Minibinder mutations against mannitol-specific phosphotransferase enzyme IIA

Target, the enzyme's IIA component from Actinomycetes: MSDGRAAGPAALLVPDAIRLHERAAGKADAIRACGEVLVATGAVAPEYVPAMLEREESVSTYIGEGVAIPHATLAGKAAVRRDALCFLRFPDGVDWDGETVTVCIGIAAVGDGHLDILAELAQILLDPERAAALREATTPDRVLAMLTPAPEDDPTGPDDGAAPAERGER

Starting binder, 82 residues: MSREERIRERVREVRRAFRENEGLFRMLLQDAADYAEDPETEEKAIRILKRIMREQVRRLVKEVDEDHLEVIDEIVKREVRR

A model of the two together, with the target as the first chain:
């Protein structure tokens, strides 16, 4: 059906796939944890996990700002049942080839769908202020808010010249 | 500013965006290469890569212009060919 029509990355992330207090001994353990969450939600078959590990060995999925975005090889996409994300936060950090990762966003997508997800994530995660806010998020609602595209020209409401009732009222 | 100075400035700005985000761009180039036997999907990956690079240039400058776009196209074309 059209249920894969996401308004943004947050639409692919169920609360059960948000894990905020994880620990991992290294990048392979962190990637495995992401894959196991995707398995637990039913988004992927178990063979997706080794495909995620294999993908990291070519060009790392670390994107900077303490964030990695583990996903699988092209062949591993055969294990995907539906588009989904997982979000894992490692407060103590994970060594990632000499960098420190505190957030992993795991990606499962059918076909070429991960490309659209990466494009949306990049707009959020490559902004240092948004990436920092995401790394500091401590609740699922905050995570989902940070993964929603920022509203354009909407600081707190209209400030256009519409003539609202005067509030100096007295 | 002369045309040559403008072009050199645009090249510097795009190269800075690439270097500051090199890990991401290398990762996306790898994903595009994985689709080499599916030209339509590879082209989609390249379009997305260019869009992301344009956004990163925009964070370094106030306005992305046609010279930036041309330099982005050339850099991505070169990197895809290896």
């Amino acid at each position: 059906m059209s249920d894969g029509r996401a308004a943004g990355p947050a639409a692919l992330l169920v609360p059960d796939a948000i894990r905020l207090h994880e620990r991992a001994a290294g990048k392979a353990d962190a990637i495995r944890a992401c894959g196991e969450v995707l398995v637990a939600t039913g988004a992927v078959a178990p063979e997706y996990v080794p495909a995620m590990l294999e993908r990291e060995e070519s060009v790392s999925t670390y994107i900077g700002e303490g964030v990695a975005i583990p996903h699988a090889t092209l062949a591993g996409k055969a294990a995907v049942r539906r588009d989904a994300l997982c979000f894992l936060r490692f407060p103590d950090g994970v060594d990632w080839d000499g960098e420190t990762v505190t957030v992993c966003i795991g990606i499962a997508a059918v076909g070429d769908g991960h490309l659209d997800i990466l494009a949306e994530l990049a707009q959020i995660l490559l902004d240092p202020e948004r990436a920092a806010a995401l790394r500091e998020a401590t609740t699922p609602d905050r995570v989902l808010a940070m993964l929603t595209p920022a509203p354009e020209d909407d600081p707190t409401g209209p400030d256009d010249g519409a003539a609202p009732a005067e509030r100096g009222e007295r | 500013m002369s045309r040559e100075e403008r072009i050199r400035e645009r090249v510097r700005e795009v190269r800075r965006a690439f270097r500051e985000n090199e890990g991401l761009f290398r990762m996306l180039l790898q994903d595009a290469a994985d689709y080499a036997e599916d030209p339509e999907t590879e082209e989609k990956a390249i379009r997305i890569l260019k869009r992301i690079m344009r956004e990163q240039v925009r964070r370094l400058v106030k306005e992305v212009d046609e010279d930036h776009l041309e330099v982005i196209d050339e850099i991505v074309k070169r990197e895809v060919r290896r």

Binder helix 1 lies across target Arg55, Ile63 and His71, while helix 2 follows the target helix bearing Leu115, Ala119 and Leu126. Every structure and binding outcome here comes from computation, not experiment. Mutations always refer to the binder, and each round builds on the running best, initially the starting sequence.

Round 1 is D31E+R59L. Asp31 forms a salt bridge with target Arg55 and a hydrogen bond with His71, while binder Arg59 grazes target Leu126 and Asp127. The variant is predicted to engage the target about as strongly as the running best and is not kept. Glu31 preserves both bonds and reaches target His114, suggesting that either acid suits this spot. Leu59 makes little contact.

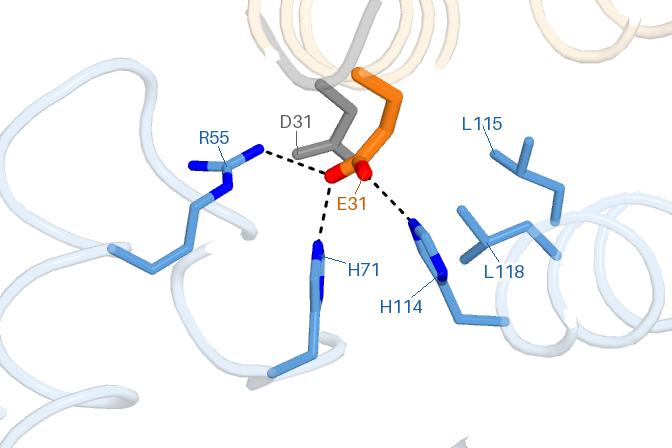
D31E near target Arg55, His71 and His114, with the old side chain gray, the new one orange and target residues blue. Each close-up shows one of several predicted models, with close polar atoms joined by dashes; only those that persist from model to model count as bonds in the text.

Round 2 is E55K, at a helix 2 glutamate with no steady target contact. It leaves the binder about equally good in the model and is set aside. Lys55 rests against target Gln123, apparently adding little.

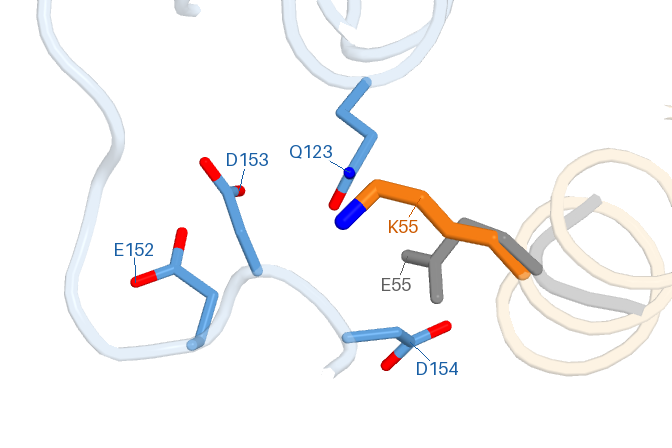
E55K near target Gln123 and Asp153, with the old binder laid onto the new pose.

Round 3 is M27E+Y35F. Met27 nestles among target Thr61, Ile63, Ile69, His71 and Leu118, while Tyr35 touches Leu74 and Leu115 and hydrogen-bonds to His114 and the Gly111 backbone. The variant is expected to bind less tightly than the running best and is dropped. Glu27 pairs with target Arg55 but gives up most of the methionine's packing, and Phe35 lacks the hydrogen-bonding hydroxyl. A charge probably suits the greasy pocket poorly, though either mutation could be responsible.

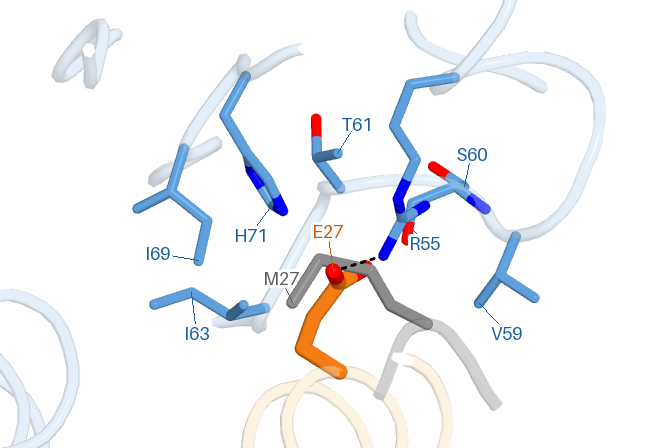
M27E among target Arg55, Thr61, Ile63, Ile69 and His71.

Round 4 is G23D, where a helix 1 glycine only brushes target Tyr62. The computed outcome is positive for binding, and this becomes the running best. Asp23 sits against target Tyr62 and Ile63. The gain may come from covering more of that loop, or from replacing a flexible glycine in a helix.

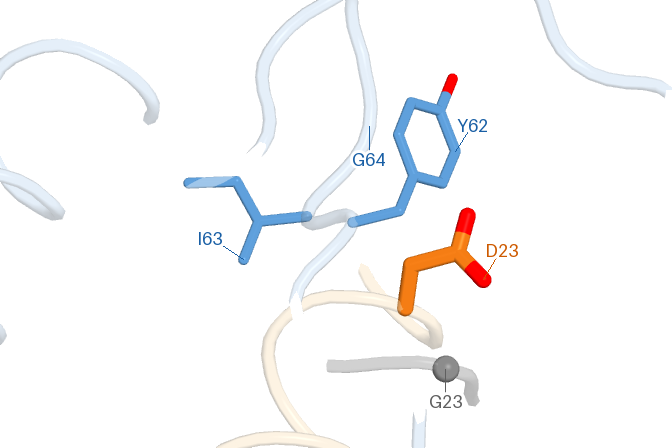
G23D beside target Tyr62, Ile63 and Gly64.

Round 5 is I48F. Ile48, on helix 2, lies against target Leu115 and Ala119. After this mutation the predicted affinity is much lower, and it is discarded. Phe48 touches target Leu118 and Ala119, but it and binder Lys44 and Ala45 all lose Leu115. The rigid ring probably disrupts the close fit between the helices.

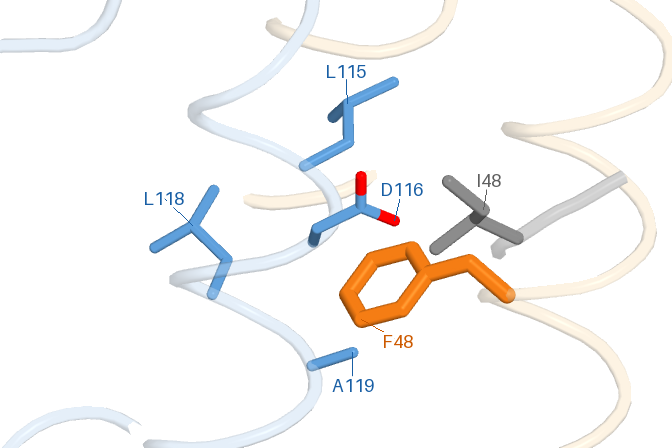
I48F with target Leu115, Asp116, Leu118 and Ala119.

Round 6 is R51K+Q56A. Arg51 skims target Ala119, and Gln56 leans on Leu126. The variant is predicted to engage the target more strongly and takes over as the running best. Lys51 has no steady contact, while Ala56 still touches target Leu126. Binder Ile52 now reaches target Ala119, and binder Arg59 forms a salt bridge with target Asp127. Smaller side chains may let helix 2 settle closer, but neither mutation can be credited alone.

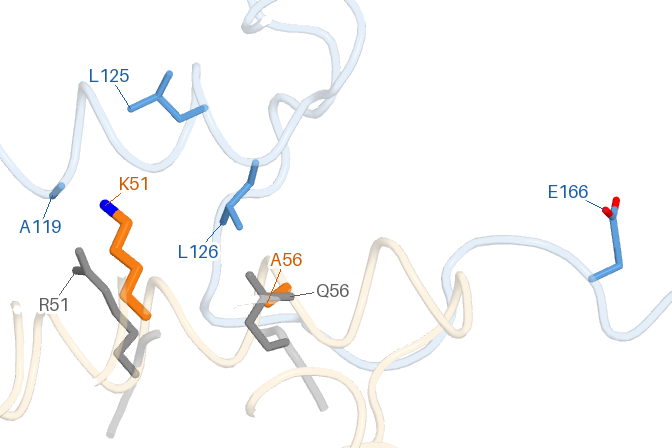
R51K+Q56A near target Ala119, Leu125 and Leu126.

Round 7 is I52V, at an isoleucine touching target Ala119 and Ala122. It leaves the binder's modelled strength about the same and is not adopted. Val52 retains only target Ala122, so the Ala119 contact seems dispensable.

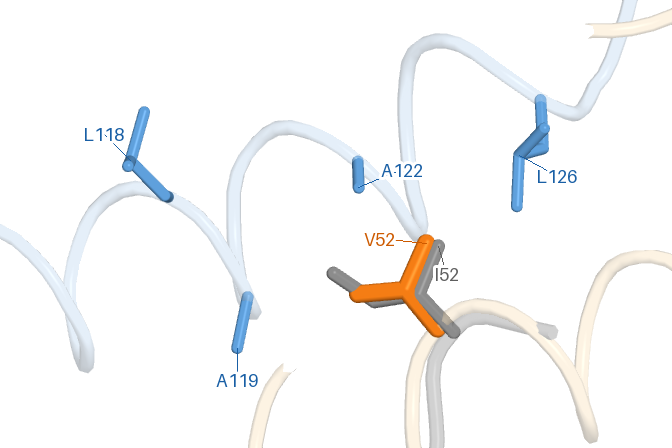
I52V facing target Ala119 and Ala122.

Round 8 returns to E55K, with Glu55 now touching target Leu126. The variant is expected to bind about as tightly as the running best, which stands. Lys55 touches target Gln123 and Leu126 and forms a salt bridge with Asp153, but also approaches the positive Arg130. Attraction and repulsion may cancel, or this edge may simply matter little.

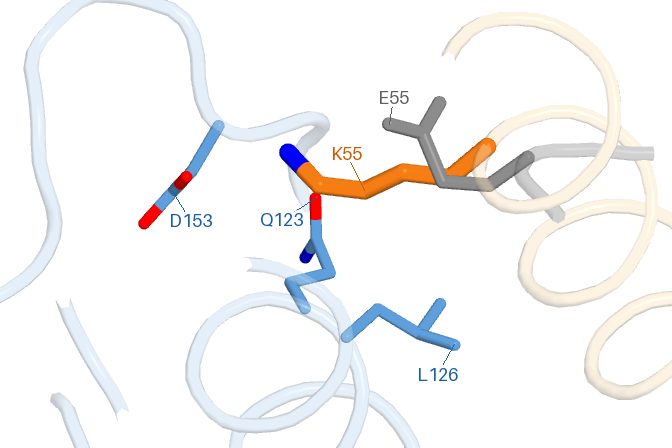
E55K with target Gln123, Leu126 and Asp153.

Round 9 is N21R+E55K, replacing two residues that touch target Leu126. Against the running best the computed outcome is flat, and neither is kept. Arg21 stays on target Leu126 and Lys55 moves to Gln123. Neither finds a charged partner, which may explain the indifference.

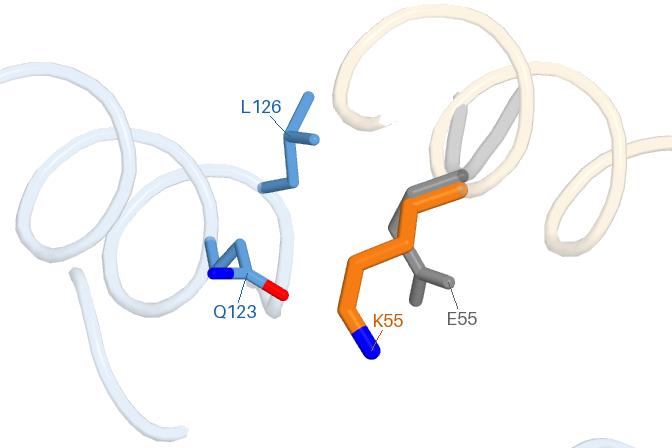
E55K beside target Gln123 and Leu126.

Round 10 is L24R. Leu24, on helix 1, sits against target Ile63 and Leu126. Afterwards the predicted affinity is lower, so leucine stays. Arg24 hydrogen-bonds to the backbone of target Ile63 and Leu125, but binder Asp23 loses target Tyr62 and Ile63. This hydrophobic patch appears to suit leucine better than a long, charged side chain.

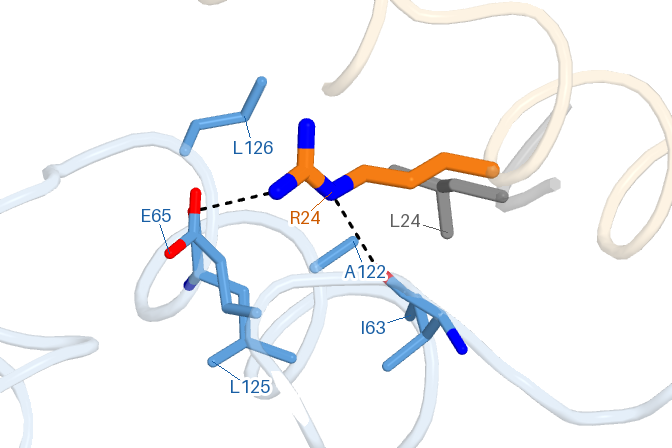
L24R among target Ile63, Leu125 and Leu126.

Round 11 is I48L, again at the isoleucine on target Leu115 and Ala119. The variant engages the target about as strongly in the model, and the running best stands. Leu48 keeps both contacts and adds target Asp116. Unlike phenylalanine, an aliphatic residue of the same size seems to fit.

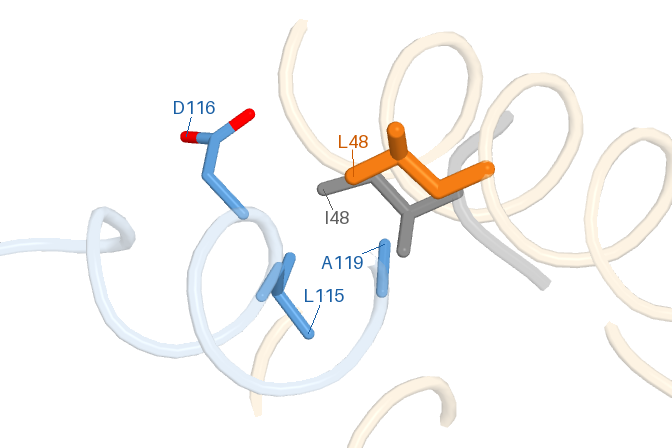
I48L against target Leu115, Asp116 and Ala119.

Round 12 is I48L+I52V, whose original isoleucines together cover target Leu115, Ala119 and Ala122. The pair leaves an equally good predicted binder and is not carried forward. The pose shifts and binder Met27 loses target Ile63, but the new residues cover the same patch, which probably explains the tolerance.

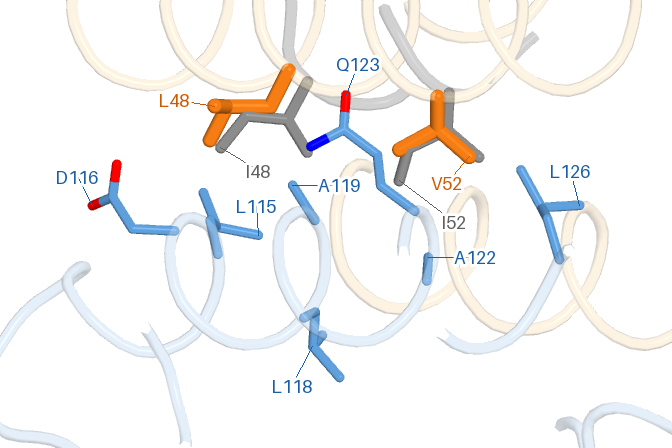
I48L+I52V along target Leu115, Ala119 and Ala122.

Round 13 is N21R+M53L. Asn21 touches target Leu126, while Met53 has no steady contact. The variant is expected to bind about as tightly as the running best and is set aside. Arg21 still touches target Leu126 and Leu53 stays clear of the target, so both positions seem peripheral.

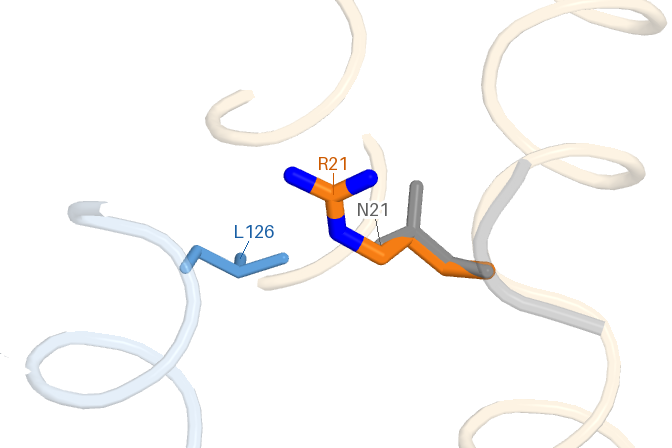
N21R beside target Leu126.

Round 14 is Q30F+I52V. Gln30 lies over target Arg55, Ser58 and Val59, and Ile52 over Ala119 and Ala122. The computed outcome is flat for binding, and the pair is not kept. Phe30 has the same neighbours as the glutamine, while Val52 holds only target Ala119. Binder position 30 apparently has room for a ring without clearly profiting from it.

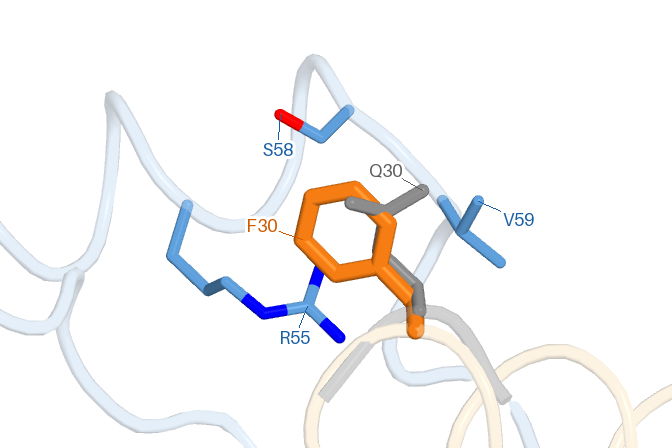
Q30F over target Arg55, Ser58 and Val59.

Round 15 is L24Q+R26W. Leu24 touches target Ile63 and Leu126, and Arg26 grazes Val59. After these mutations the predicted affinity is much lower, and both are dropped. Gln24 hydrogen-bonds to the target Ile63 backbone but loses Leu126, and Trp26 rests on target Val59. The pose shifts, taking binder Gln30 off target Arg55 and Ser58. As with L24R, a polar replacement for leucine is a likely cause, though the tryptophan may contribute.

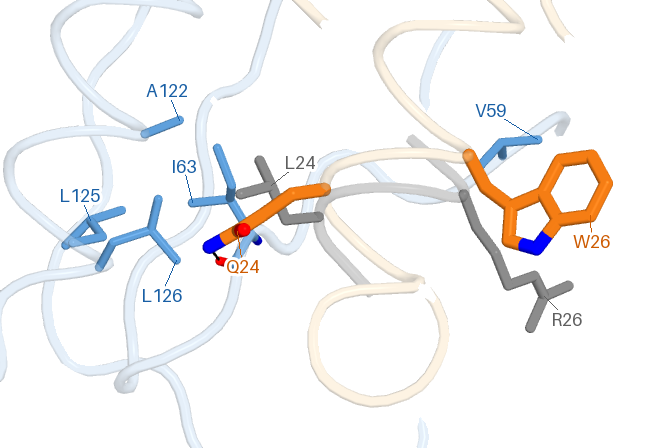
L24Q+R26W near target Val59, Ile63 and Leu126.

Round 16 is I48Y+R59V. Ile48 touches target Leu115 and Ala119, while binder Arg59 touches target Leu126 and pairs with Asp127. The variant is predicted to engage the target less strongly and is discarded. In a shifted pose, Tyr48 hydrogen-bonds to target Asp116 but leaves Leu115, and binder Val59 cannot make the salt bridge. The ring may fit poorly, as phenylalanine seems to, but the lost charge pair could also matter.

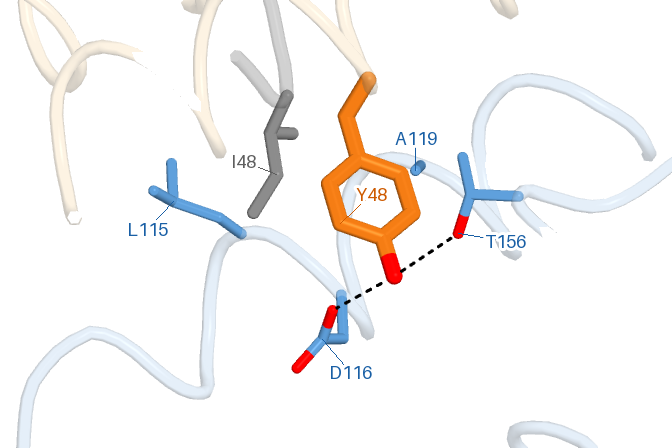
I48Y with target Leu115, Asp116 and Ala119.

Round 17 is N21R alone, at the asparagine touching target Leu126. It leaves the binder's predicted strength about unchanged and is not adopted. Arg21 adds hydrogen bonds to the backbone of target Ile63 and Leu125, while binder Tyr35 and Ala45 lose target Leu115. These changes may offset each other.

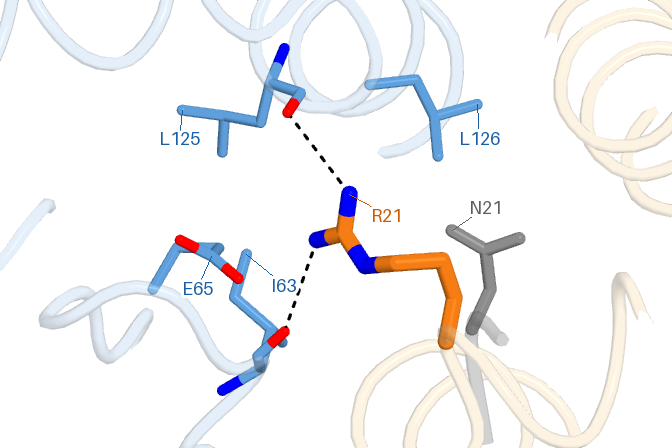
N21R near target Ile63, Leu125 and Leu126.

The best design overall carries G23D+R51K+Q56A. It is predicted to bind better than the start, with a confidently modelled interface.

Final binder: MSREERIRERVREVRRAFRENEDLFRMLLQDAADYAEDPETEEKAIRILKKIMREAVRRLVKEVDEDHLEVIDEIVKREVRR

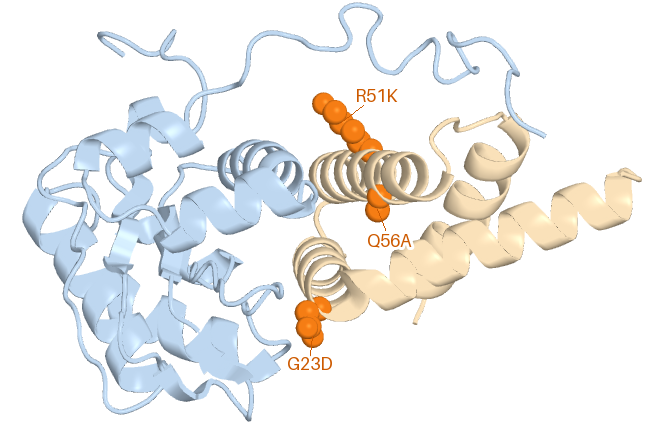
The final complex, with the target pale blue, the binder pale orange and side chains that differ from the start as orange spheres.

The predictions favor an interface carried by aliphatic binder residues: leucine at 24 against target Ile63 and Leu126, isoleucine or leucine at 48 against target Leu115 and Ala119, and probably methionine at 27 among target Thr61, Ile63 and Ile69. Isoleucine and valine both serve at binder position 52.

Around this core, the models favor aspartate over glycine at binder position 23, and Lys51 together with Ala56. The best design also keeps Tyr35 and salt bridges from binder Asp31, Lys44 and Arg59 to target Arg55, Asp112/Asp116 and Asp127, respectively, though no round isolates their value. Binder positions 21, 30, 53 and 55 tolerate the substitutions tried.

The predictions argue against aromatic rings at binder position 48, polar or charged residues at 24 and, less certainly, an acid at 27. On this target, a new hydrogen bond or salt bridge does not appear to repay disturbed hydrophobic packing.